Antibody Fv Mutants Against a Streptomyces Histidine Kinase/HSP90-like ATPase Domain-Containing Protein

The target was a histidine kinase/HSP90-like ATPase domain-containing protein from Streptomyces; the sequence used may be one domain of it. Domains of this family typically bind ATP. All structures and rankings described here came from computation, with a model's confidence in each interface standing in for a laboratory measurement of binding.

Target sequence: MSEARSWASDFLCGLSRMHPPASSDAHDDVLLVVSALSSNAFAFAPGPFTLTLGSTLSGRVHVALTDTNPTEPRPRPFDLNGCGGLGWHLINALAEQTIIGPEVDGKTVHTFLPW

The site combined several kinds of surface. Helices supplied D25, D29, L32, L86, W88, H89, L90, N92, A93 and L94; strands supplied R60, E96, Q97, I99 and F112; loops supplied S58, P75, F78, A95 and P114. It therefore offered nonpolar patches, acidic side chains and exposed backbone close together.

The binder was an antibody Fv, a VH paired with a VL, numbered here sequentially along each chain.

Starting design: VH: EVQLVQSGPELKKPGASVKVSCKASGYLFAFYRINWVRQAPGQGLEWMGWIRGFRDKLTYADDFKGRFVFSLDTSVSTAYLQISSLKAEDTAVYYCERMQESDNWGQGTLVTVSS VL: DIQVTQSPSSLSASVGDRVTITCITSTDIFNALNWYQQKPGKVPKLLISGASTLQPGVPSRFSGSGSGTDFTLTISSLQPEDVATYYCLQYWLGTLTFGQGTKVEIK

In the starting model, VH covered mainly the helical side of the site and VL the strands. Each mutant below was compared with the baseline, meaning the best design so far.

Mutant 1. The replacement was VH E101L, in CDR-H3. E101 had rested against the target's P75. The mutant ranked higher than the baseline and became the new baseline. L101 kept P75 and added contact with the target's W88, while VH R33 gained a hydrogen bond to the backbone of E96 and VL F30 reached H110. The added contact with W88 may have contributed to the gain.

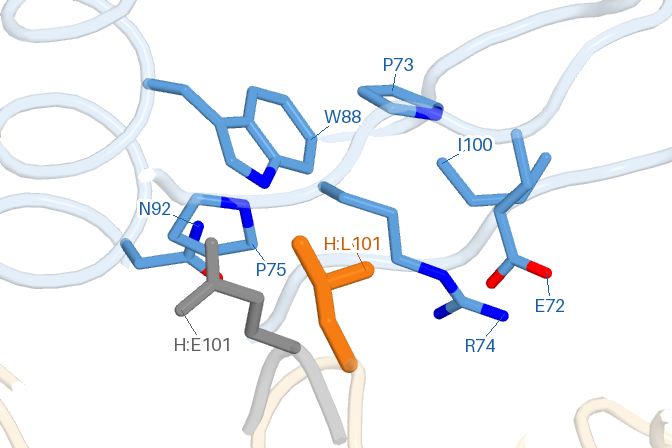
VH E101L, with the old side chain in gray, the new one in orange and target residues, including P75, W88 and N92, in blue. The close-ups each come from a single predicted structure, whose polar contacts are dashed; the text follows the consensus of the predictions, so the two can differ.

Mutant 2. The replacement was VL G94S, in CDR-L3, where G94 had made only slight contact with the target's E96 and Q97. Predicted binding was unchanged, so the baseline stayed as it was. S94 did form a hydrogen bond to E96 and lay against it, and VH L28 and VL L93 picked up contacts with F78 and E96. However, L93 lost its contact with F112, a loss that may have offset the gains.

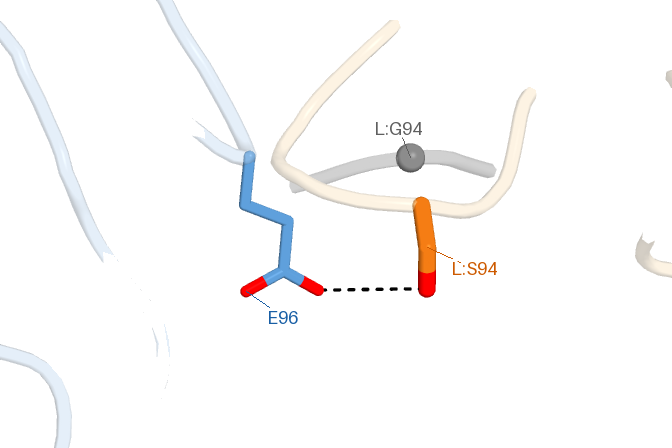
VL G94S beside the target's E96.

Mutant 3. The replacement was VL F30Y, in CDR-L1. F30 had touched the target's I99 and H110. The change was computed to be unfavorable and was not carried forward. Y30 still met I99 but no longer H110, and the neighboring VL Y91 lost its contact with Q97. Tyrosine is phenylalanine with an added hydroxyl, and that polar group may have suited the surroundings of nonpolar I99 less well.

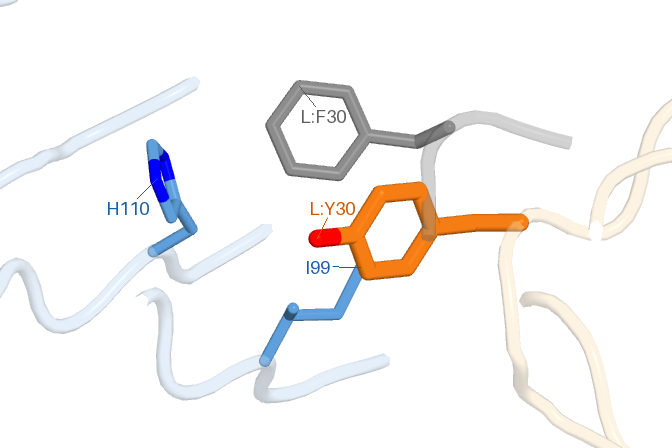
VL F30Y near the target's I99 and H110.

Mutant 4. The replacement was VH Y32G, in CDR-H1. Y32 had made a hydrogen bond to the target's H89 and lain against both H89 and N92. The mutant ranked lower, and the baseline was kept. G32 made no lasting contact with the target. Glycine has no side chain beyond hydrogen, so the likely cause was the loss of both the aromatic surface and the hydrogen bond.

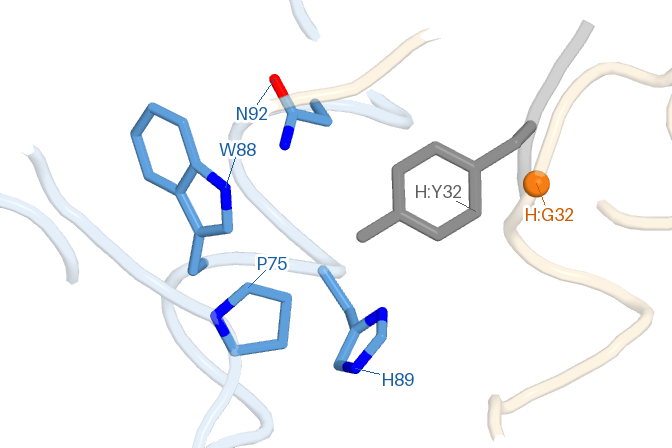
VH Y32G, with the target's P75, W88, H89 and N92.

Mutant 5. The replacement was VH F31L, also in CDR-H1. F31 had been in contact with the target's H89, L90 and A93. This change was predicted to be tolerated: the mutant ranked level with the baseline, which was retained. L31 made only weak contact with H89 and A93, although VH L28 gained F78. The contacts alone do not explain the even result; leucine's nonpolar character may have been enough here.

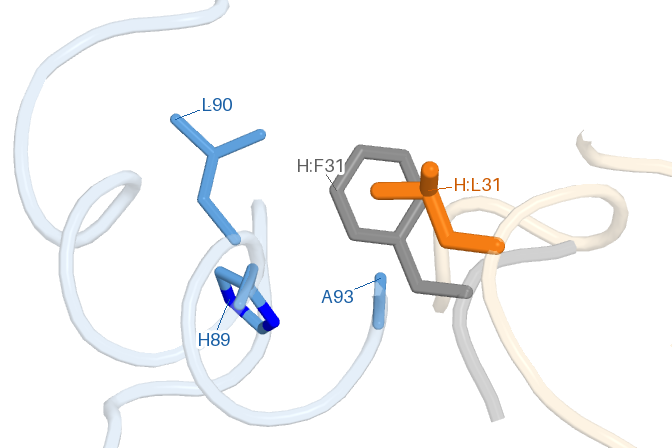
VH F31L, with the target's H89, L90 and A93.

Mutant 6. The replacement was VL W92N, in CDR-L3. W92 had spread over the target's Q97, I99 and F112. The change was predicted to be severely damaging, and the baseline stood. The model no longer settled on a reliable bound arrangement, so no contacts can be assigned to N92. Asparagine is small and polar, and it probably could not replace the broad aromatic surface of tryptophan.

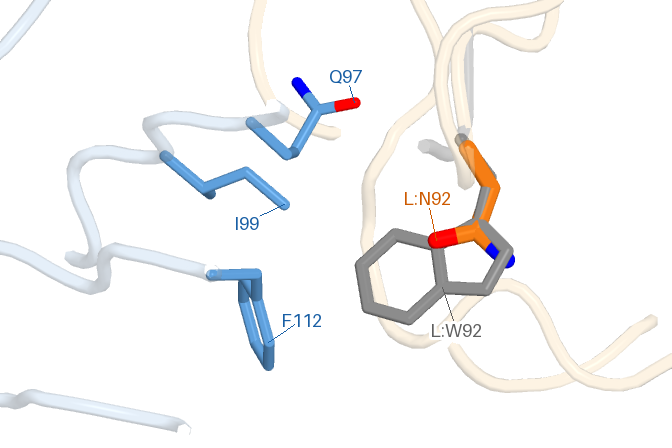
VL W92N laid onto the earlier design's pose, with the target's Q97, I99 and F112.

Mutant 7. Three replacements were made together: VH R52L + VH L101D + VL G94S. R52 had made a hydrogen bond to the backbone of the target's A93, L101 had touched P75 and W88, and G94 had made slight contact with E96 and Q97. The combination was predicted to be advantageous and became the new baseline. L52 rested against A93. D101 kept P75 and formed hydrogen bonds to W88 and N92, while S94 bonded to the backbone of E96. VH R33 exchanged its bond to the E96 backbone for bonds to the backbone of N92, A93 and A95, and VL F30 lost H110. G94S alone had left the ranking unchanged, but the data do not divide the gain among the three. The additional polar contacts may have helped.

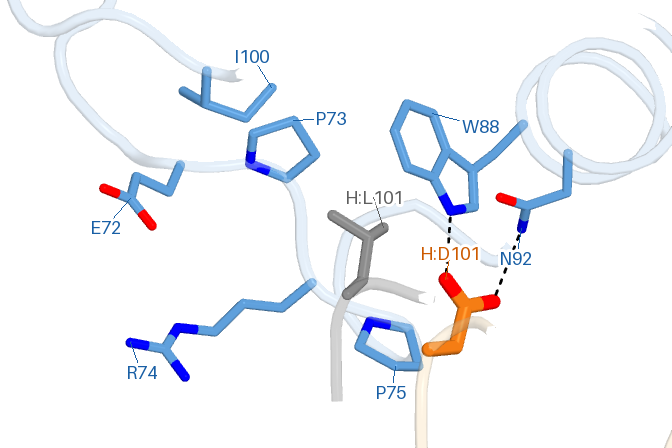
VH L101D, with target residues including P75, W88 and N92.

Mutant 8. The replacement was VL L93K, in CDR-L3. L93 had touched the target's R60, E96 and F112, and its backbone had made a hydrogen bond to Q97. Predicted binding was greatly reduced, and the baseline did not change. K93 kept only the backbone hydrogen bond. VL W92 lost Q97 and I99 and VH R33 lost its bond to A93, despite new VL F30 contacts with H110 and F112 and a bond from W92's backbone to R60. The loss of leucine's nonpolar contact is a plausible cause.

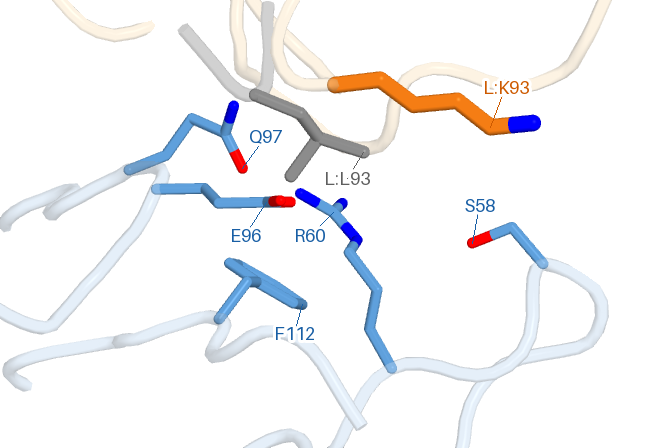
VL L93K, with the target's S58, R60, E96, Q97 and F112.

Mutant 9. The replacements were VH L28M + VH F54Y + VL L93A. L28 had touched the target's H89; F54 had covered L90, A93 and L94; L93 had touched R60, E96 and F112 and bonded through its backbone to Q97. The trio ranked far lower than the baseline, which was kept. M28 added L86, and Y54 held all three of its contacts, but A93 of VL retained only the backbone bond. Elsewhere, VH D101 exchanged P75 and its N92 bond for contact with W88. The smaller alanine side chain may have cost nonpolar contact, though the trial cannot assign the blame to any one change.

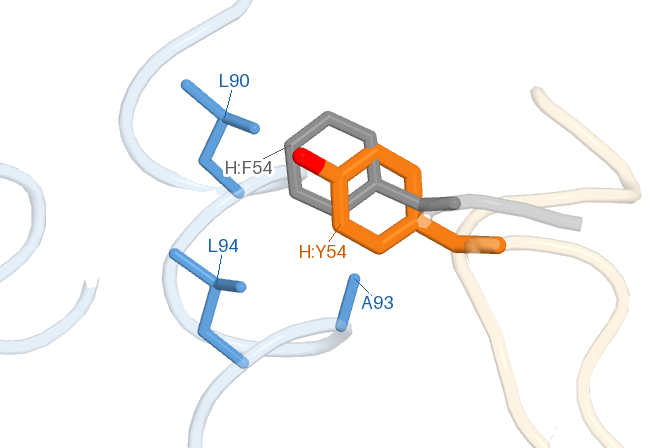
VH F54Y, with the target's L90, A93 and L94.

Mutant 10. The replacement was VL L93Q, at the position where L93 had met the target's R60, E96 and F112 and bonded through its backbone to Q97. It was computed to be unfavorable, so the baseline remained. Q93 again kept only the backbone bond. VL F30 gained H110 and F112, but VH L52 lost A93 and VH R33 lost its bond there. Because glutamine is uncharged, a positive charge is not needed to cause harm at this position; a polar side chain may simply replace leucine poorly.

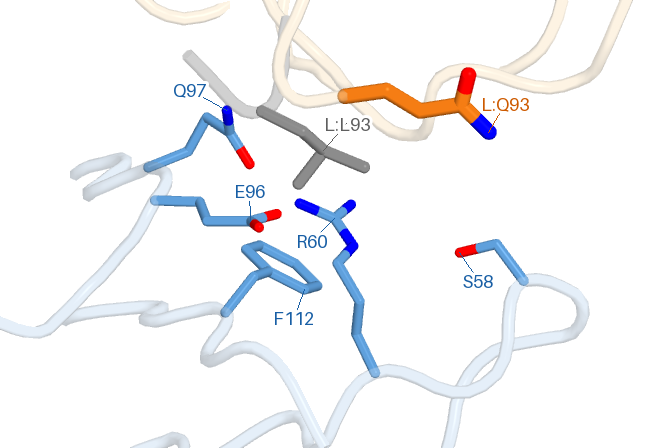
VL L93Q, with the target's S58, R60, E96, Q97 and F112.

Mutant 11. The replacement was VH R33V, in CDR-H1. R33 had made hydrogen bonds to the backbone of the target's N92, A93 and A95. The mutant ranked far lower, leaving the baseline in place. No reliable bound arrangement emerged from the model. Valine's side chain cannot form hydrogen bonds, which probably left those backbone partners unsatisfied.

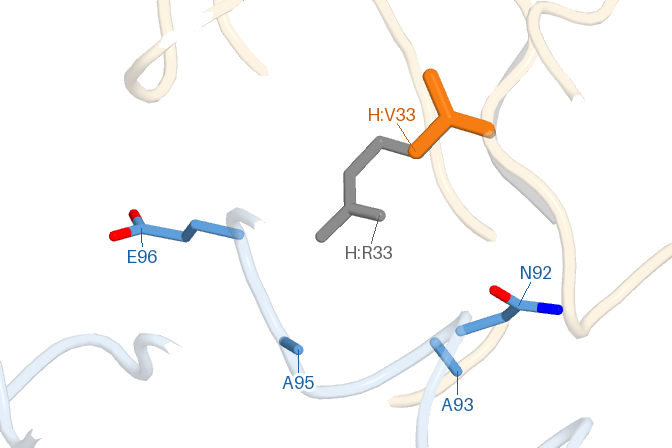
VH R33V laid onto the earlier design's pose, with the target's N92, A93, A95 and E96.

Mutant 12. The replacements were VH L52F + VH F54Y + VL F30D. L52 had touched the target's A93, F54 had covered L90, A93 and L94, and F30 had touched I99. Together they were predicted to be severely damaging, and none was adopted. The model gave no dependable placement for any of the three new side chains. A charged aspartate facing nonpolar I99 is one possible cause, but the effects were not separated.

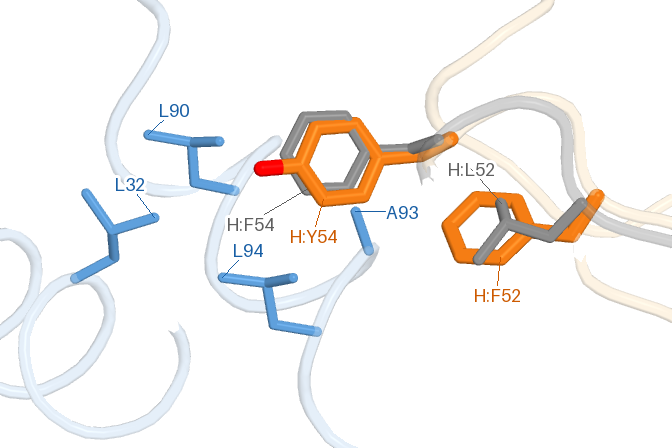
VH L52F and F54Y, with the target's L32, L90, A93 and L94.

Mutant 13. The replacement was VL A32V, in CDR-L1, where A32 had only grazed the target's Q97. The change was computed to be favorable, and the mutant became the new baseline. V32 made firm contact with Q97 and I99. In exchange, VL F30 and W92 lost I99, and S94 lost its side contact with E96 while keeping its hydrogen bonds. Valine's larger nonpolar side chain probably suited I99.

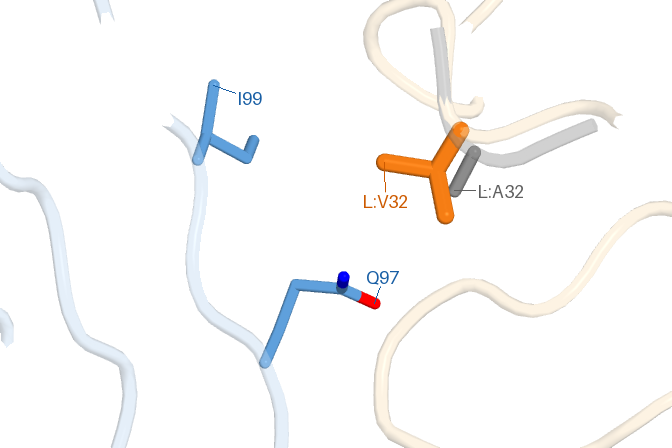
VL A32V, with the target's Q97 and I99.

Mutant 14. The replacements were VH Y32H + VH L52F + VH D101N. Y32 had bonded to and lain against the target's H89 and N92; L52 had touched A93; D101 had touched P75 and bonded to W88 and N92. The trio ranked lower, and the baseline was unchanged. H32 made only faint contact with H89, F52 kept A93, and N101 had no lasting contact. VH R33 also lost its bonds to N92 and A95, while VH F31 gained L86. Lost polar contacts may explain the drop, but the share of each replacement is unknown.

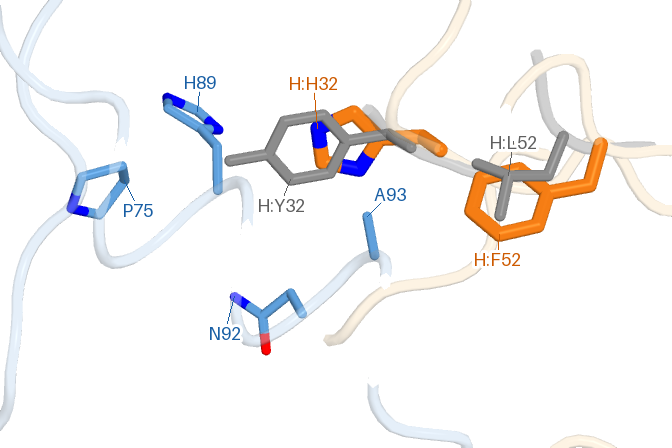
VH Y32H and L52F, with the target's P75, H89, N92 and A93.

Mutant 15. The replacement was VH L52Q, in CDR-H2, where L52 had touched the target's A93. Predicted binding was unchanged, and the baseline was kept. Q52 held A93 and added a hydrogen bond to its backbone, while VH K57 bonded to the backbone of A93 and L94. VH R33, however, lost its bond to N92. These polar gains and losses may have balanced.

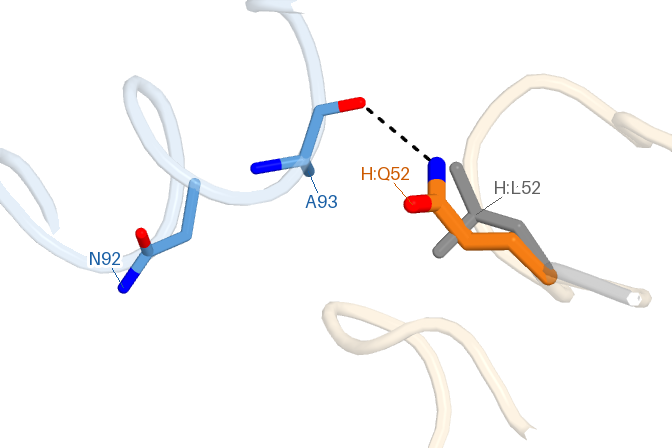
VH L52Q, with the target's N92 and A93.

Mutant 16. The replacement was VH D101E, in CDR-H3. D101 had touched the target's P75 and bonded to W88 and N92. The mutant ranked about level with the baseline, which was not replaced. E101 preserved all of these interactions and also lay against N92. The two residues share a negative charge and differ modestly in length, which fits the even result.

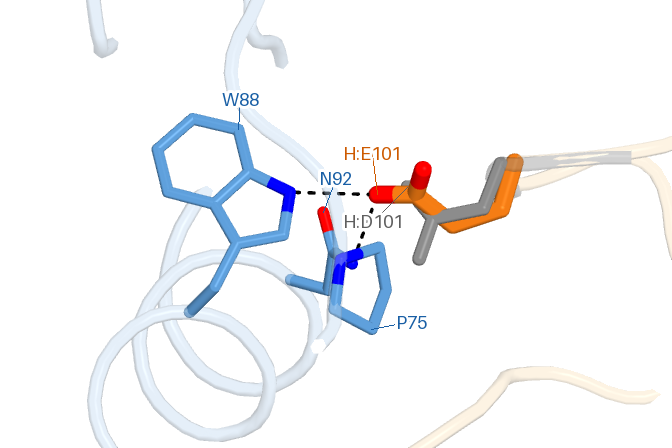
VH D101E, with the target's P75, W88 and N92.

Mutant 17. The replacement was VH L52F, this time alone; L52 had touched the target's A93. It was predicted to be damaging, and the baseline stood. F52 still touched A93, but VH Y32 lost its interactions with N92, and VH R33 lost its bond to the backbone there. The bulkier ring may have disturbed these neighbors.

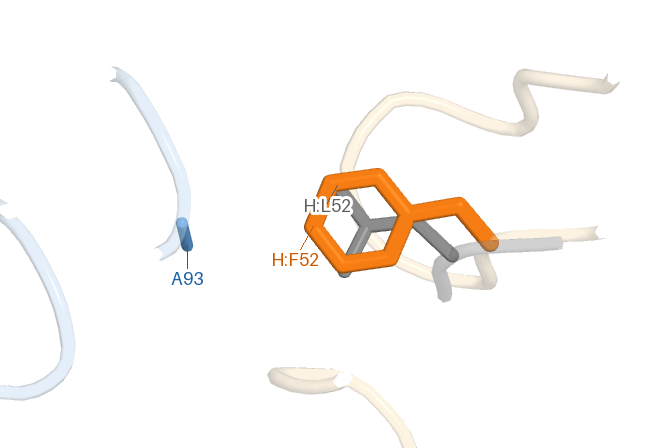
VH L52F beside the target's A93.

The overall best design was therefore mutant 13. Relative to the start it carried VH R52L + VH E101D + VL A32V + VL G94S, and it ranked far higher.

Final design: VH: EVQLVQSGPELKKPGASVKVSCKASGYLFAFYRINWVRQAPGQGLEWMGWILGFRDKLTYADDFKGRFVFSLDTSVSTAYLQISSLKAEDTAVYYCERMQDSDNWGQGTLVTVSS VL: DIQVTQSPSSLSASVGDRVTITCITSTDIFNVLNWYQQKPGKVPKLLISGASTLQPGVPSRFSGSGSGTDFTLTISSLQPEDVATYYCLQYWLSTLTFGQGTKVEIK

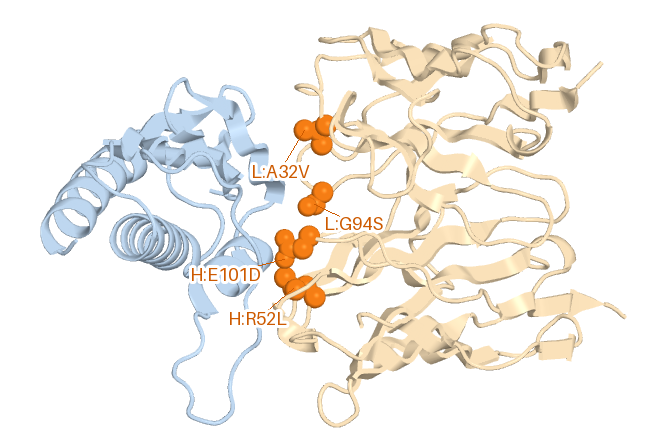
The whole final complex, with the target in pale blue, the binder in pale orange and the side chains that differ from the start as orange spheres.

What this target wants from a binder

On the strand side, the predictions favor nonpolar VL side chains. W92 should stay a large aromatic, since asparagine was severely damaging. L93 should stay leucine: lysine and glutamine both reduced predicted binding, and alanine failed within a trio. Phenylalanine was preferred to tyrosine at position 30, and valine to alanine at 32. Serine at 94 was neutral alone and accompanied a gain in combination.

On the helical side, the predictions favor VH side chains that combine surface contact with hydrogen bonding. Y32 should not be reduced to glycine, and R33 should keep its hydrogen-bonding ability near N92, A93 and A95. Position 31 accepted leucine as well as phenylalanine. At 52, leucine and glutamine ranked alike, whereas phenylalanine should be avoided. At 101, aspartate and glutamate ranked alike in the later design; leucine had improved on glutamate in the starting one, so the best choice there depends on its surroundings.

Some positions remain open. F54 covered L90, A93 and L94, but tyrosine there was tried only within failing trios. R55, which formed salt bridges with D25 and D29, and Q100, which bonded to the backbone of N92, were never varied; keeping them is a cautious choice, not a tested lesson.